The target was an MTH1187 family thiamine-binding protein from a bacterium.

Target sequence: MATASLTISADTGDGIREYVAIALDVLDELGIHYELTSMATNMEGDVATLCHALTLIHERCHAHGAVRVGSLLKIDDRIDTAQTLASKIQHVQAYRARASAKG

Starting binder sequence: SQEEFQEQILQMLREVMAFHMYMAVIPRGKSVDEVYEYLKELMEEYVDEQAAQLPIDAEEVKAEALEILESLRNLFKALQ

Structure prediction before any mutation:
């Protein structure tokens, strides 16, 4: 399972943020776990599933009226360790808790 | 490490801010300054979000990210 970040840019007439809602609808329909940030949507899943989601997002943005859709998908696909969005956060939270207890 | 987290955040911001400048300015013709102000707001929000979860110096990261955004503004103005 890989982790990824996704940023979409589409001109749907209502501004940049409308395409984020379209993208999240696709992720919900495919059962992809994601966490939204102001700069990107972080996701986890098989690489094939993430690429399929991107294809659907482009199609739906076009169907919604965008004549141009751009996307930035950055995939971190490691086979030497198991990683998820939660495991990355859990390691940092454990570090912060230990630092706070010390001092 | 704090340095590693800050480098990862800055690299992410460089990539995403450049992407938005490209998509909005070329060939949409949007004002570079309008896009700059929008990205500055998103960048500051993102760094604050990250500082809530990671051991980073939010003000230091914002200052470095702003230098990157200023460089992008100058580059894309030269392309218009």
């Amino acid at each position: 399972m890989a982790t990824a970040s996704l940023t979409i840019s589409a001109d749907t007439g209502d501004g940049i943020r409308e395409y984020v809602a379209i993208a999240l609808d696709v992720l919900d329909e495919l059962g992809i776990h994601y966490e939204l940030t102001s700069m990107a949507t972080n996701m986890e899943g098989d690489v094939a599933t993430l690429c399929h989601a991107l294809t659907l997002i482009h199609e739906r943005c076009h169907a919604h009226g965008a004549v141009r859709v751009g996307s930035l998908l950055k995939i971190d696909d490691r086979i030497d360790t198991a990683q998820t969005l939660a495991s990355k956060i859990q390691h940092v939270q454990a570090y912060r808790a230990r630092a706070s207890a010390k001092g | 490490s704090q340095e590693e987290f800050q480098e990862q955040i800055l690299q992410m911001l460089r990539e995403v801010m450049a992407f938005h400048m490209y998509m909005a300015v070329i060939p949409r013709g949007k004002s570079v300054d309008e896009v700059y102000e929008y990205l500055k707001e998103l960048m500051e929000e993102y760094v604050d979000e990250q500082a809530a979860q990671l051991p980073i110096d939010a003000e230091e990261v914002k200052a470095e990210a702003l230098e990157i955004l200023e460089s992008l503004r100058n580059l894309f103005k030269a392309l218009q």

All structures and effects on binding described here were computed, and none was measured experimentally.

## Variant 1

In simulations, swapping methionine 12 to glutamine, leucine 13 to alanine, arginine 28 to tyrosine and glutamate 45 to aspartate made predicted binding more favorable than in the starting design. Arg28 had rested against target Asp11, whereas Tyr28 hydrogen-bonded to target Ser9 and lay against Ala10, Asp11 and Arg68. Binder Gln12 added a hydrogen bond to target Lys74. No swap could be credited alone, and all four entered the current lead.

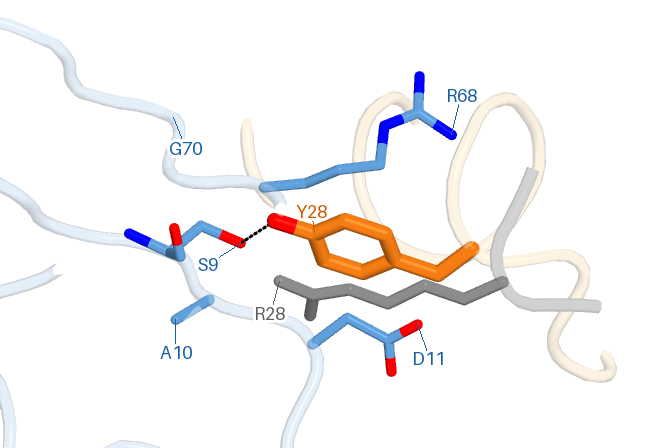
Arginine 28 to tyrosine near target Ser9, Asp11 and Arg68, with the old side chain gray, the new one orange and target residues blue. In every panel, a dashed line is a polar contact in that particular model; the description keeps to bonds found in a majority of the models.

## Variant 2

Against the current lead, phenylalanine 19 to asparagine with methionine 23 to phenylalanine was predicted to give a far poorer binder. No reliable bound arrangement emerged. In the binder's first helix, Phe19 had covered target Thr7, Ser9, Gly70, Ser71 and Leu72, a strand surface that small, polar asparagine probably could not fill.

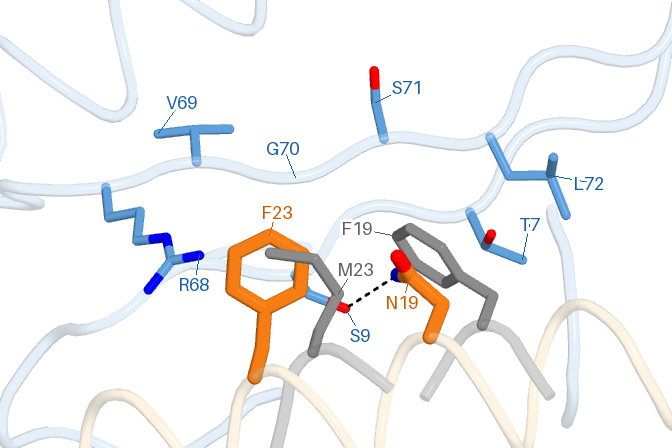
Phenylalanine 19 to asparagine and methionine 23 to phenylalanine near target Thr7, Ser9 and Gly70.

## Variant 3

Phenylalanine 19 to leucine plus tyrosine 28 to leucine probably made a much worse binder, according to the model. Leu19 stayed on the same patch but did not reach target Leu72, and Leu28, lacking a hydroxyl, lost the hydrogen bonds to target Ser9. Both swaps removed a flat aromatic face.

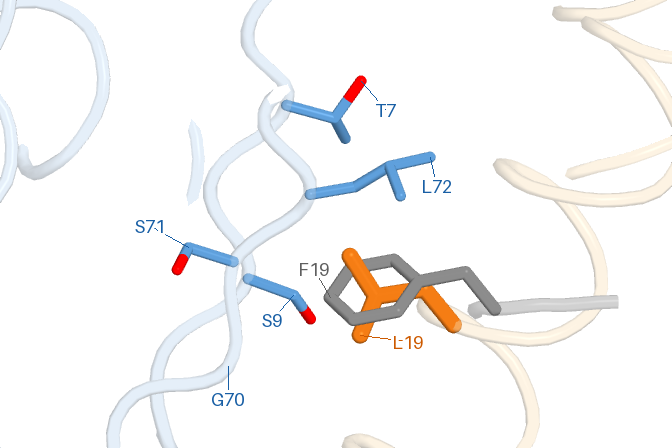
Phenylalanine 19 to leucine beside target Thr7, Ser9, Gly70 and Leu72.

## Variant 4

With valine 16 to alanine, phenylalanine 19 to tyrosine, proline 27 to alanine and tyrosine 46 to phenylalanine introduced, predicted affinity fell sharply. The complex could not be modelled confidently. All four original residues had touched the target, Val16 and Tyr46 at its Met39 and Pro27 at its Arg68, so the cause remained unresolved.

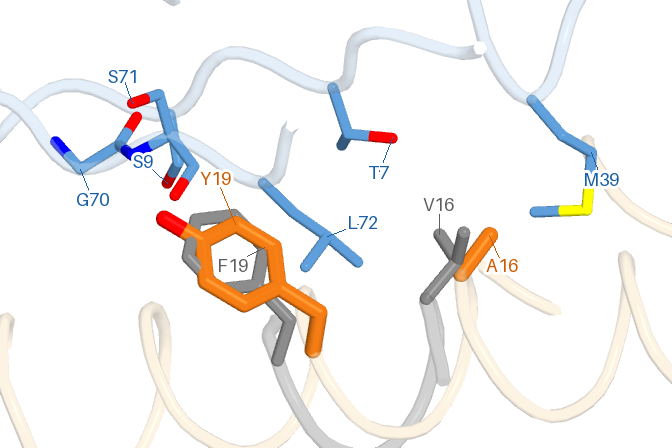
Phenylalanine 19 to tyrosine and valine 16 to alanine near target Thr7, Met39 and Leu72.

## Variant 5

In simulations, the methionine 23 to histidine and methionine 43 to tyrosine variant was predicted to bind far less favorably than the current lead. His23 gained hydrogen bonds to target Ser9 and Gly70, and Tyr43 settled against target Met39. However, binder Gln12, Met17 and His20 lost contacts, suggesting that the bulky rings disturbed the first helix's fit.

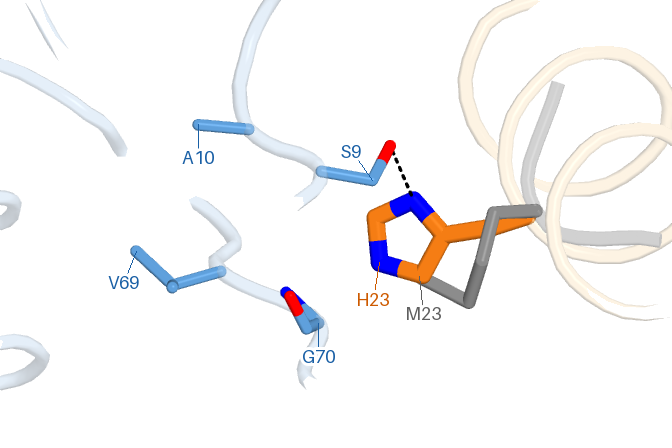
Methionine 23 to histidine beside target Ser9 and Gly70.

## Variant 6

Lysine 30 to leucine with glutamate 49 to asparagine was predicted to weaken binding. Position 30 only grazed the target either way. Glu49, in the binder's second helix, had hydrogen-bonded to target Ser38 and its backbone, which the shorter asparagine apparently could not reach. A new bond from binder Asp45 to that serine did not rescue the variant.

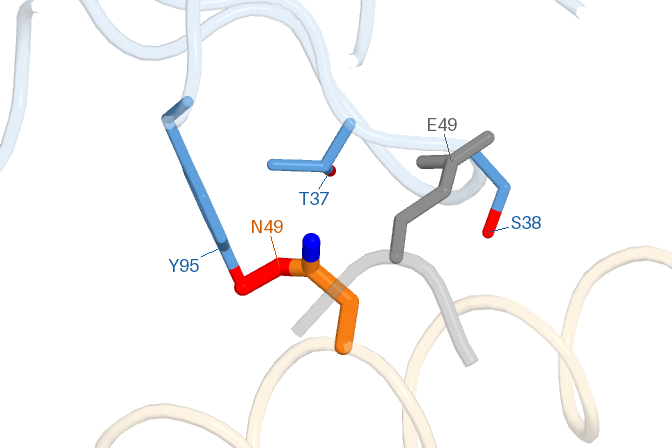
Glutamate 49 to asparagine near target Thr37, Ser38 and Tyr95.

## Variant 7

Valine 16 to isoleucine plus tyrosine 28 to glycine was modelled as a roughly neutral change and was not retained. Ile16 preserved the hydrophobic contact with target Met39, while Gly28 gave up all of the tyrosine's interactions. The contacts did not explain why this cost so little.

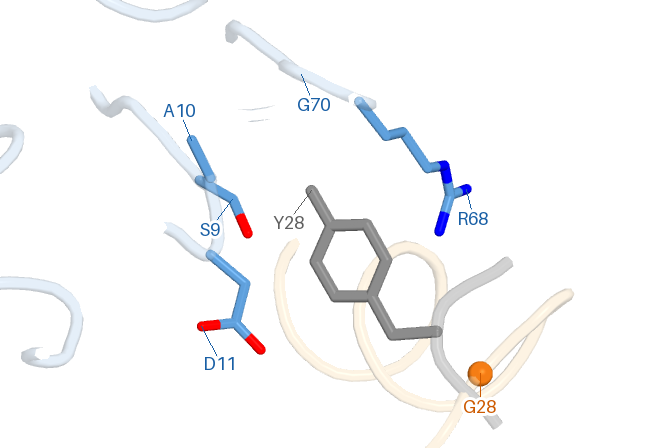
Tyrosine 28 to glycine near target Ser9, Asp11 and Arg68.

## Variant 8

With tyrosine 28 to leucine and leucine 42 to histidine introduced, computed affinity held about steady, and the current lead stayed. Leu28 touched only target Asp11, and His42 kept target Ser38 but lost Met39. Because Leu28 was tolerated here, Leu19 became the likelier cause of the drop in variant 3.

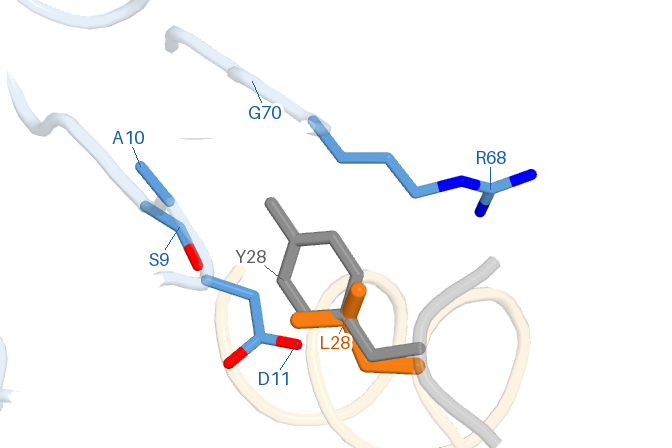
Tyrosine 28 to leucine near target Ser9, Asp11 and Arg68.

## Variant 9

In simulations, combining glutamate 15 to glutamine, phenylalanine 19 to alanine, methionine 23 to glutamine and leucine 42 to glutamine made predicted binding far less favorable. The binder's placement was uncertain. The swaps removed the charge that paired with target Lys74 and stripped hydrophobic surface from three contact positions, any of which could have mattered.

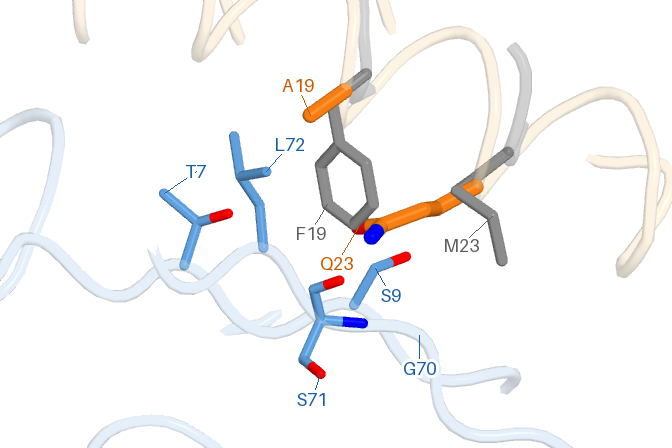
Phenylalanine 19 to alanine and methionine 23 to glutamine near target Thr7, Ser9 and Leu72.

## Variant 10

Glutamine 12 to tyrosine, valine 16 to serine, methionine 17 to isoleucine and methionine 43 to tryptophan were together predicted to leave a much poorer binder. No dependable complex was obtained. Binder Val16 and Met17 had lain against target Met39, with Met43 nearby, so added polarity and bulk may have spoiled this hydrophobic cluster.

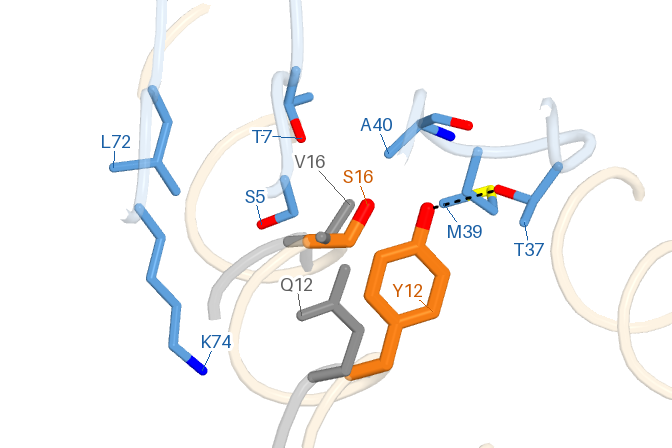
Glutamine 12 to tyrosine and valine 16 to serine near target Met39 and Lys74.

## Variant 11

Alanine 13 to lysine plus methionine 23 to lysine gave what was probably a far worse binder in the model. Its position on the target was unresolved. Ala13 had contacted target Met39 and Met23 target Ser9, and burying charges at these sites would likely be costly.

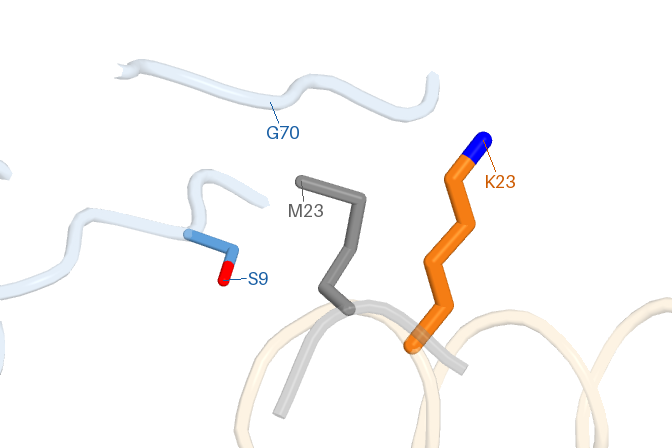
Methionine 23 to lysine near target Ser9 and Gly70, superimposed on the earlier design's pose.

## Variant 12

With alanine 24 to asparagine and lysine 30 to arginine introduced, predicted affinity rose. Lys30, in a binder loop, had merely brushed target Asp11 and Thr12, whereas Arg30 hydrogen-bonded to the backbone of target Gly13, a natural partner for its guanidinium group. Asn24 only skimmed target Ser9, and binder Tyr38 gained contact with target Ile16. Both swaps joined the current lead.

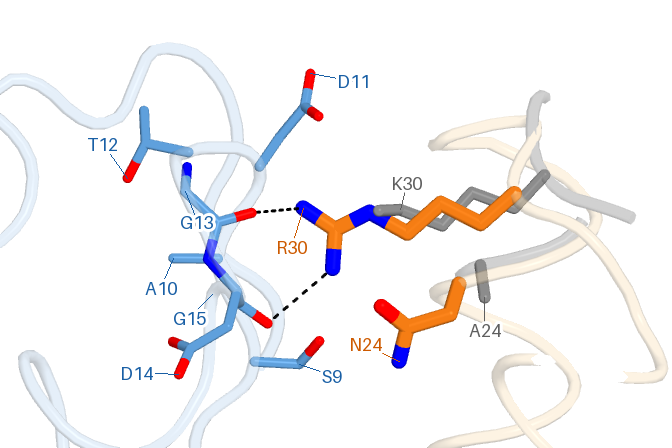
Lysine 30 to arginine and alanine 24 to asparagine near target Ser9, Asp11 and Gly13.

## Variant 13

In simulations, the serine 1 to aspartate and tyrosine 28 to histidine variant was predicted to bind less favorably than the current lead. Position 1 had no lasting target contact either way, and His28 lost the tyrosine's hold on target Ser9, Ala10 and Asp11. That loss was an incomplete explanation, since glycine and leucine had been tolerated there in an earlier lead.

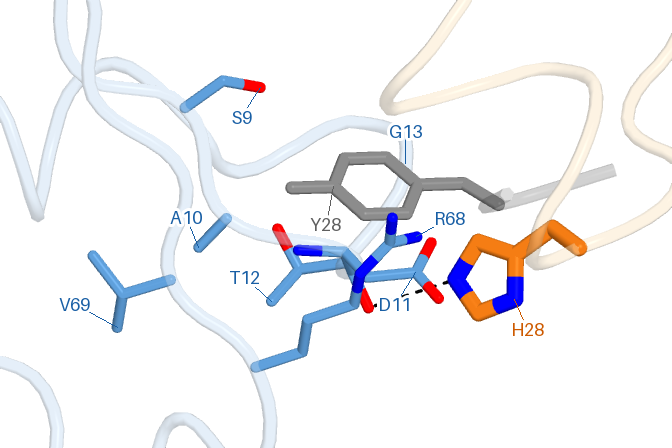
Tyrosine 28 to histidine near target Ser9, Ala10 and Asp11.

## Variant 14

Against the current lead, phenylalanine 19 to tyrosine with arginine 30 to alanine was predicted to weaken binding greatly. Ala30 lost the bond to target Gly13. Tyr19 hydrogen-bonded to target Ser9, Gly70 and Ser71, but binder Met23 and Tyr28 lost their contacts with Ser9, so the added hydroxyl may have displaced its neighbors.

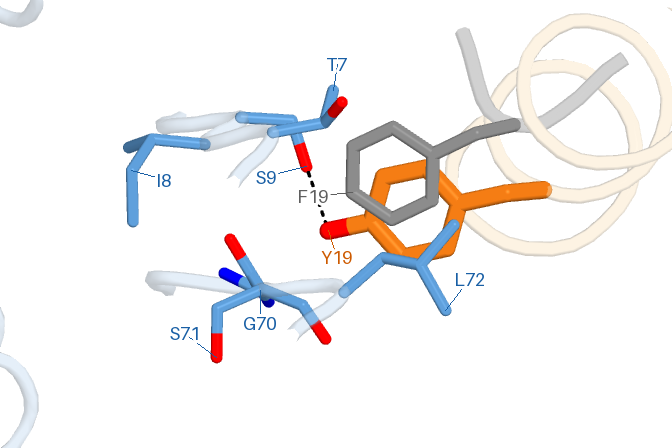
Phenylalanine 19 to tyrosine beside target Ser9, Gly70 and Ser71.

## Variant 15

Phenylalanine 5 to leucine plus phenylalanine 19 to isoleucine was modelled as a probable large loss in binding. No convincing bound structure resulted. Phe5 had no persistent target contact in the current lead, which pointed to position 19, where branched isoleucine presumably could not reproduce the ring's fit against the target strands.

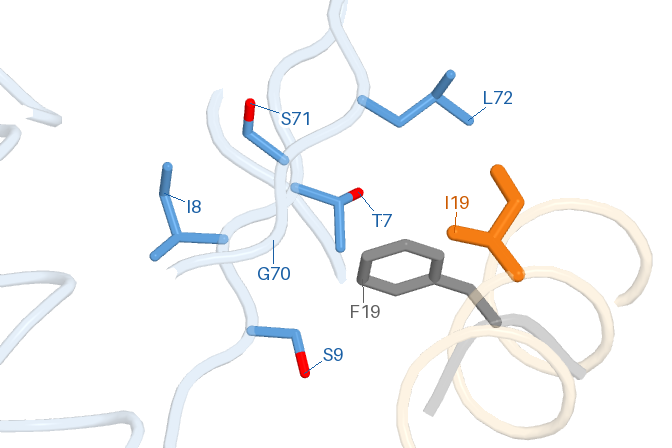
Phenylalanine 19 to isoleucine near target Thr7, Gly70 and Leu72.

## Variant 16

With tyrosine 38 to isoleucine and methionine 43 to arginine introduced, computed affinity increased. In the second helix, Ile38 kept a hydrophobic contact with target Ile16, while Arg43 largely withdrew from target Met39. The benefit may have been indirect, as hydrogen bonds appeared from binder Tyr28 to target Gly70 and from binder Gln53 to target Arg96. Both swaps were carried forward.

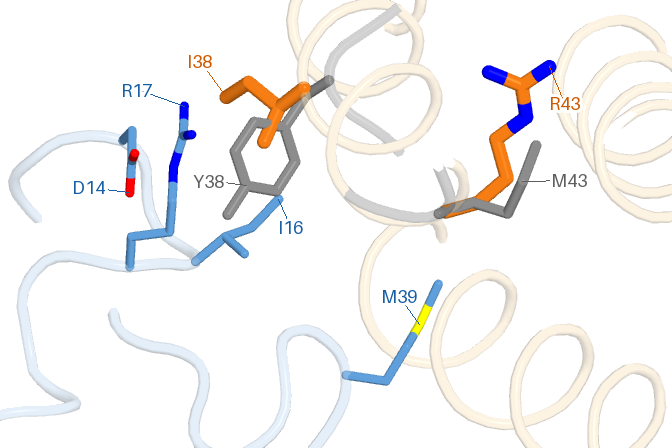
Tyrosine 38 to isoleucine and methionine 43 to arginine near target Ile16 and Met39.

## Variant 17

In simulations, the arginine 30 to tyrosine and arginine 43 to alanine variant was predicted to bind less favorably than the current lead. Arg30 had by then bonded to the backbones of target Asp11 and Gly13, a loop that Tyr30 only brushed. Position 43 remained marginal to the interface, making those lost bonds the more plausible cause.

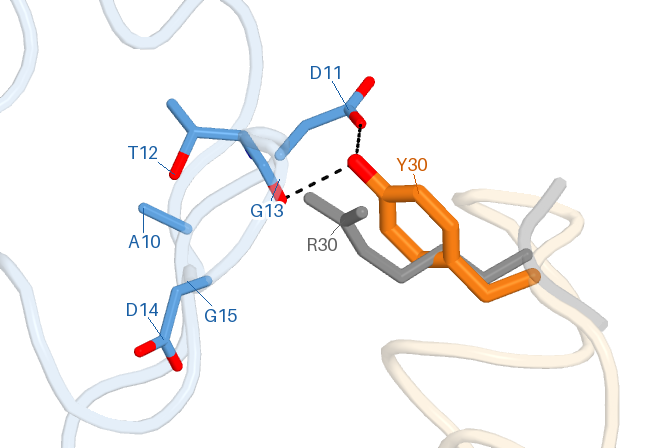
Arginine 30 to tyrosine near target Asp11, Thr12 and Gly13.

## Variant 18

Alanine 13 to aspartate with arginine 30 to lysine was predicted to leave a far poorer binder. It could not be placed reliably. Lysine lacks arginine's multiple donor nitrogens, but earlier leads had accommodated Lys30, so suspicion fell more on the charge that Asp13 brought near target Met39.

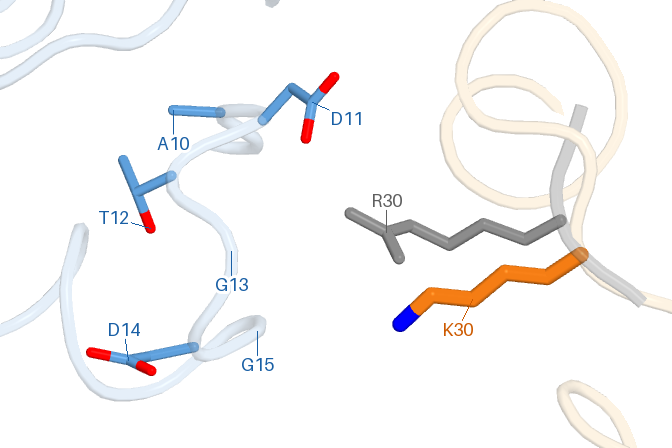
Arginine 30 to lysine near target Asp11 and Gly13.

## Final design and target preferences

Variant 16 was the best design overall and was predicted to bind far better than the starting design. It combined the swaps of variants 1, 12 and 16.

Final binder sequence: SQEEFQEQILQQAREVMAFHMYMNVIPYGRSVDEVYEILKELREDYVDEQAAQLPIDAEEVKAEALEILESLRNLFKALQ

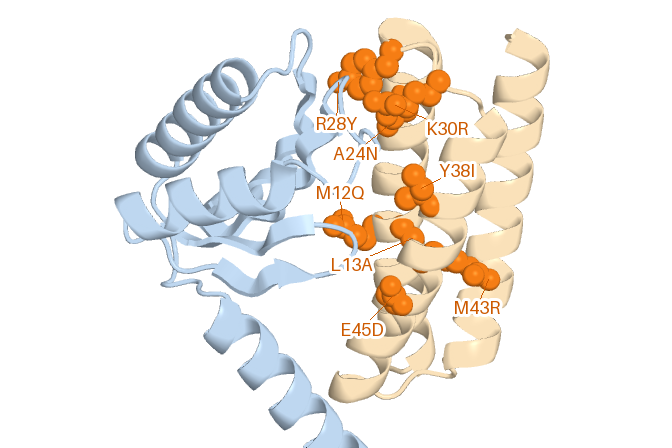
The final complex, with the target pale blue, the binder pale orange and side chains that differ from the start as orange spheres.

The predictions favored phenylalanine at binder position 19, lying across the target's strands, with methionine beside it at 23. Every variant replacing either fared far worse, although always alongside other swaps. Around target Met39, they favored small or aliphatic residues at binder positions 13 and 16, supported by Met17 and Tyr46, while binder Ile38 suited target Ile16.

Polar contacts surrounded this core. The favored arrangement paired binder Arg30 with the backbone of target Asp11 and Gly13, Glu49 with target Ser38, Gln12 and Glu15 with target Lys74, and Glu41 with target Arg17. Binder Tyr28 contacted the target extensively but was sometimes dispensable.

The predictions argued against charge at binder positions 13 and 23, shortening position 49, and trading the core's hydrophobic fit for extra hydrogen bonds.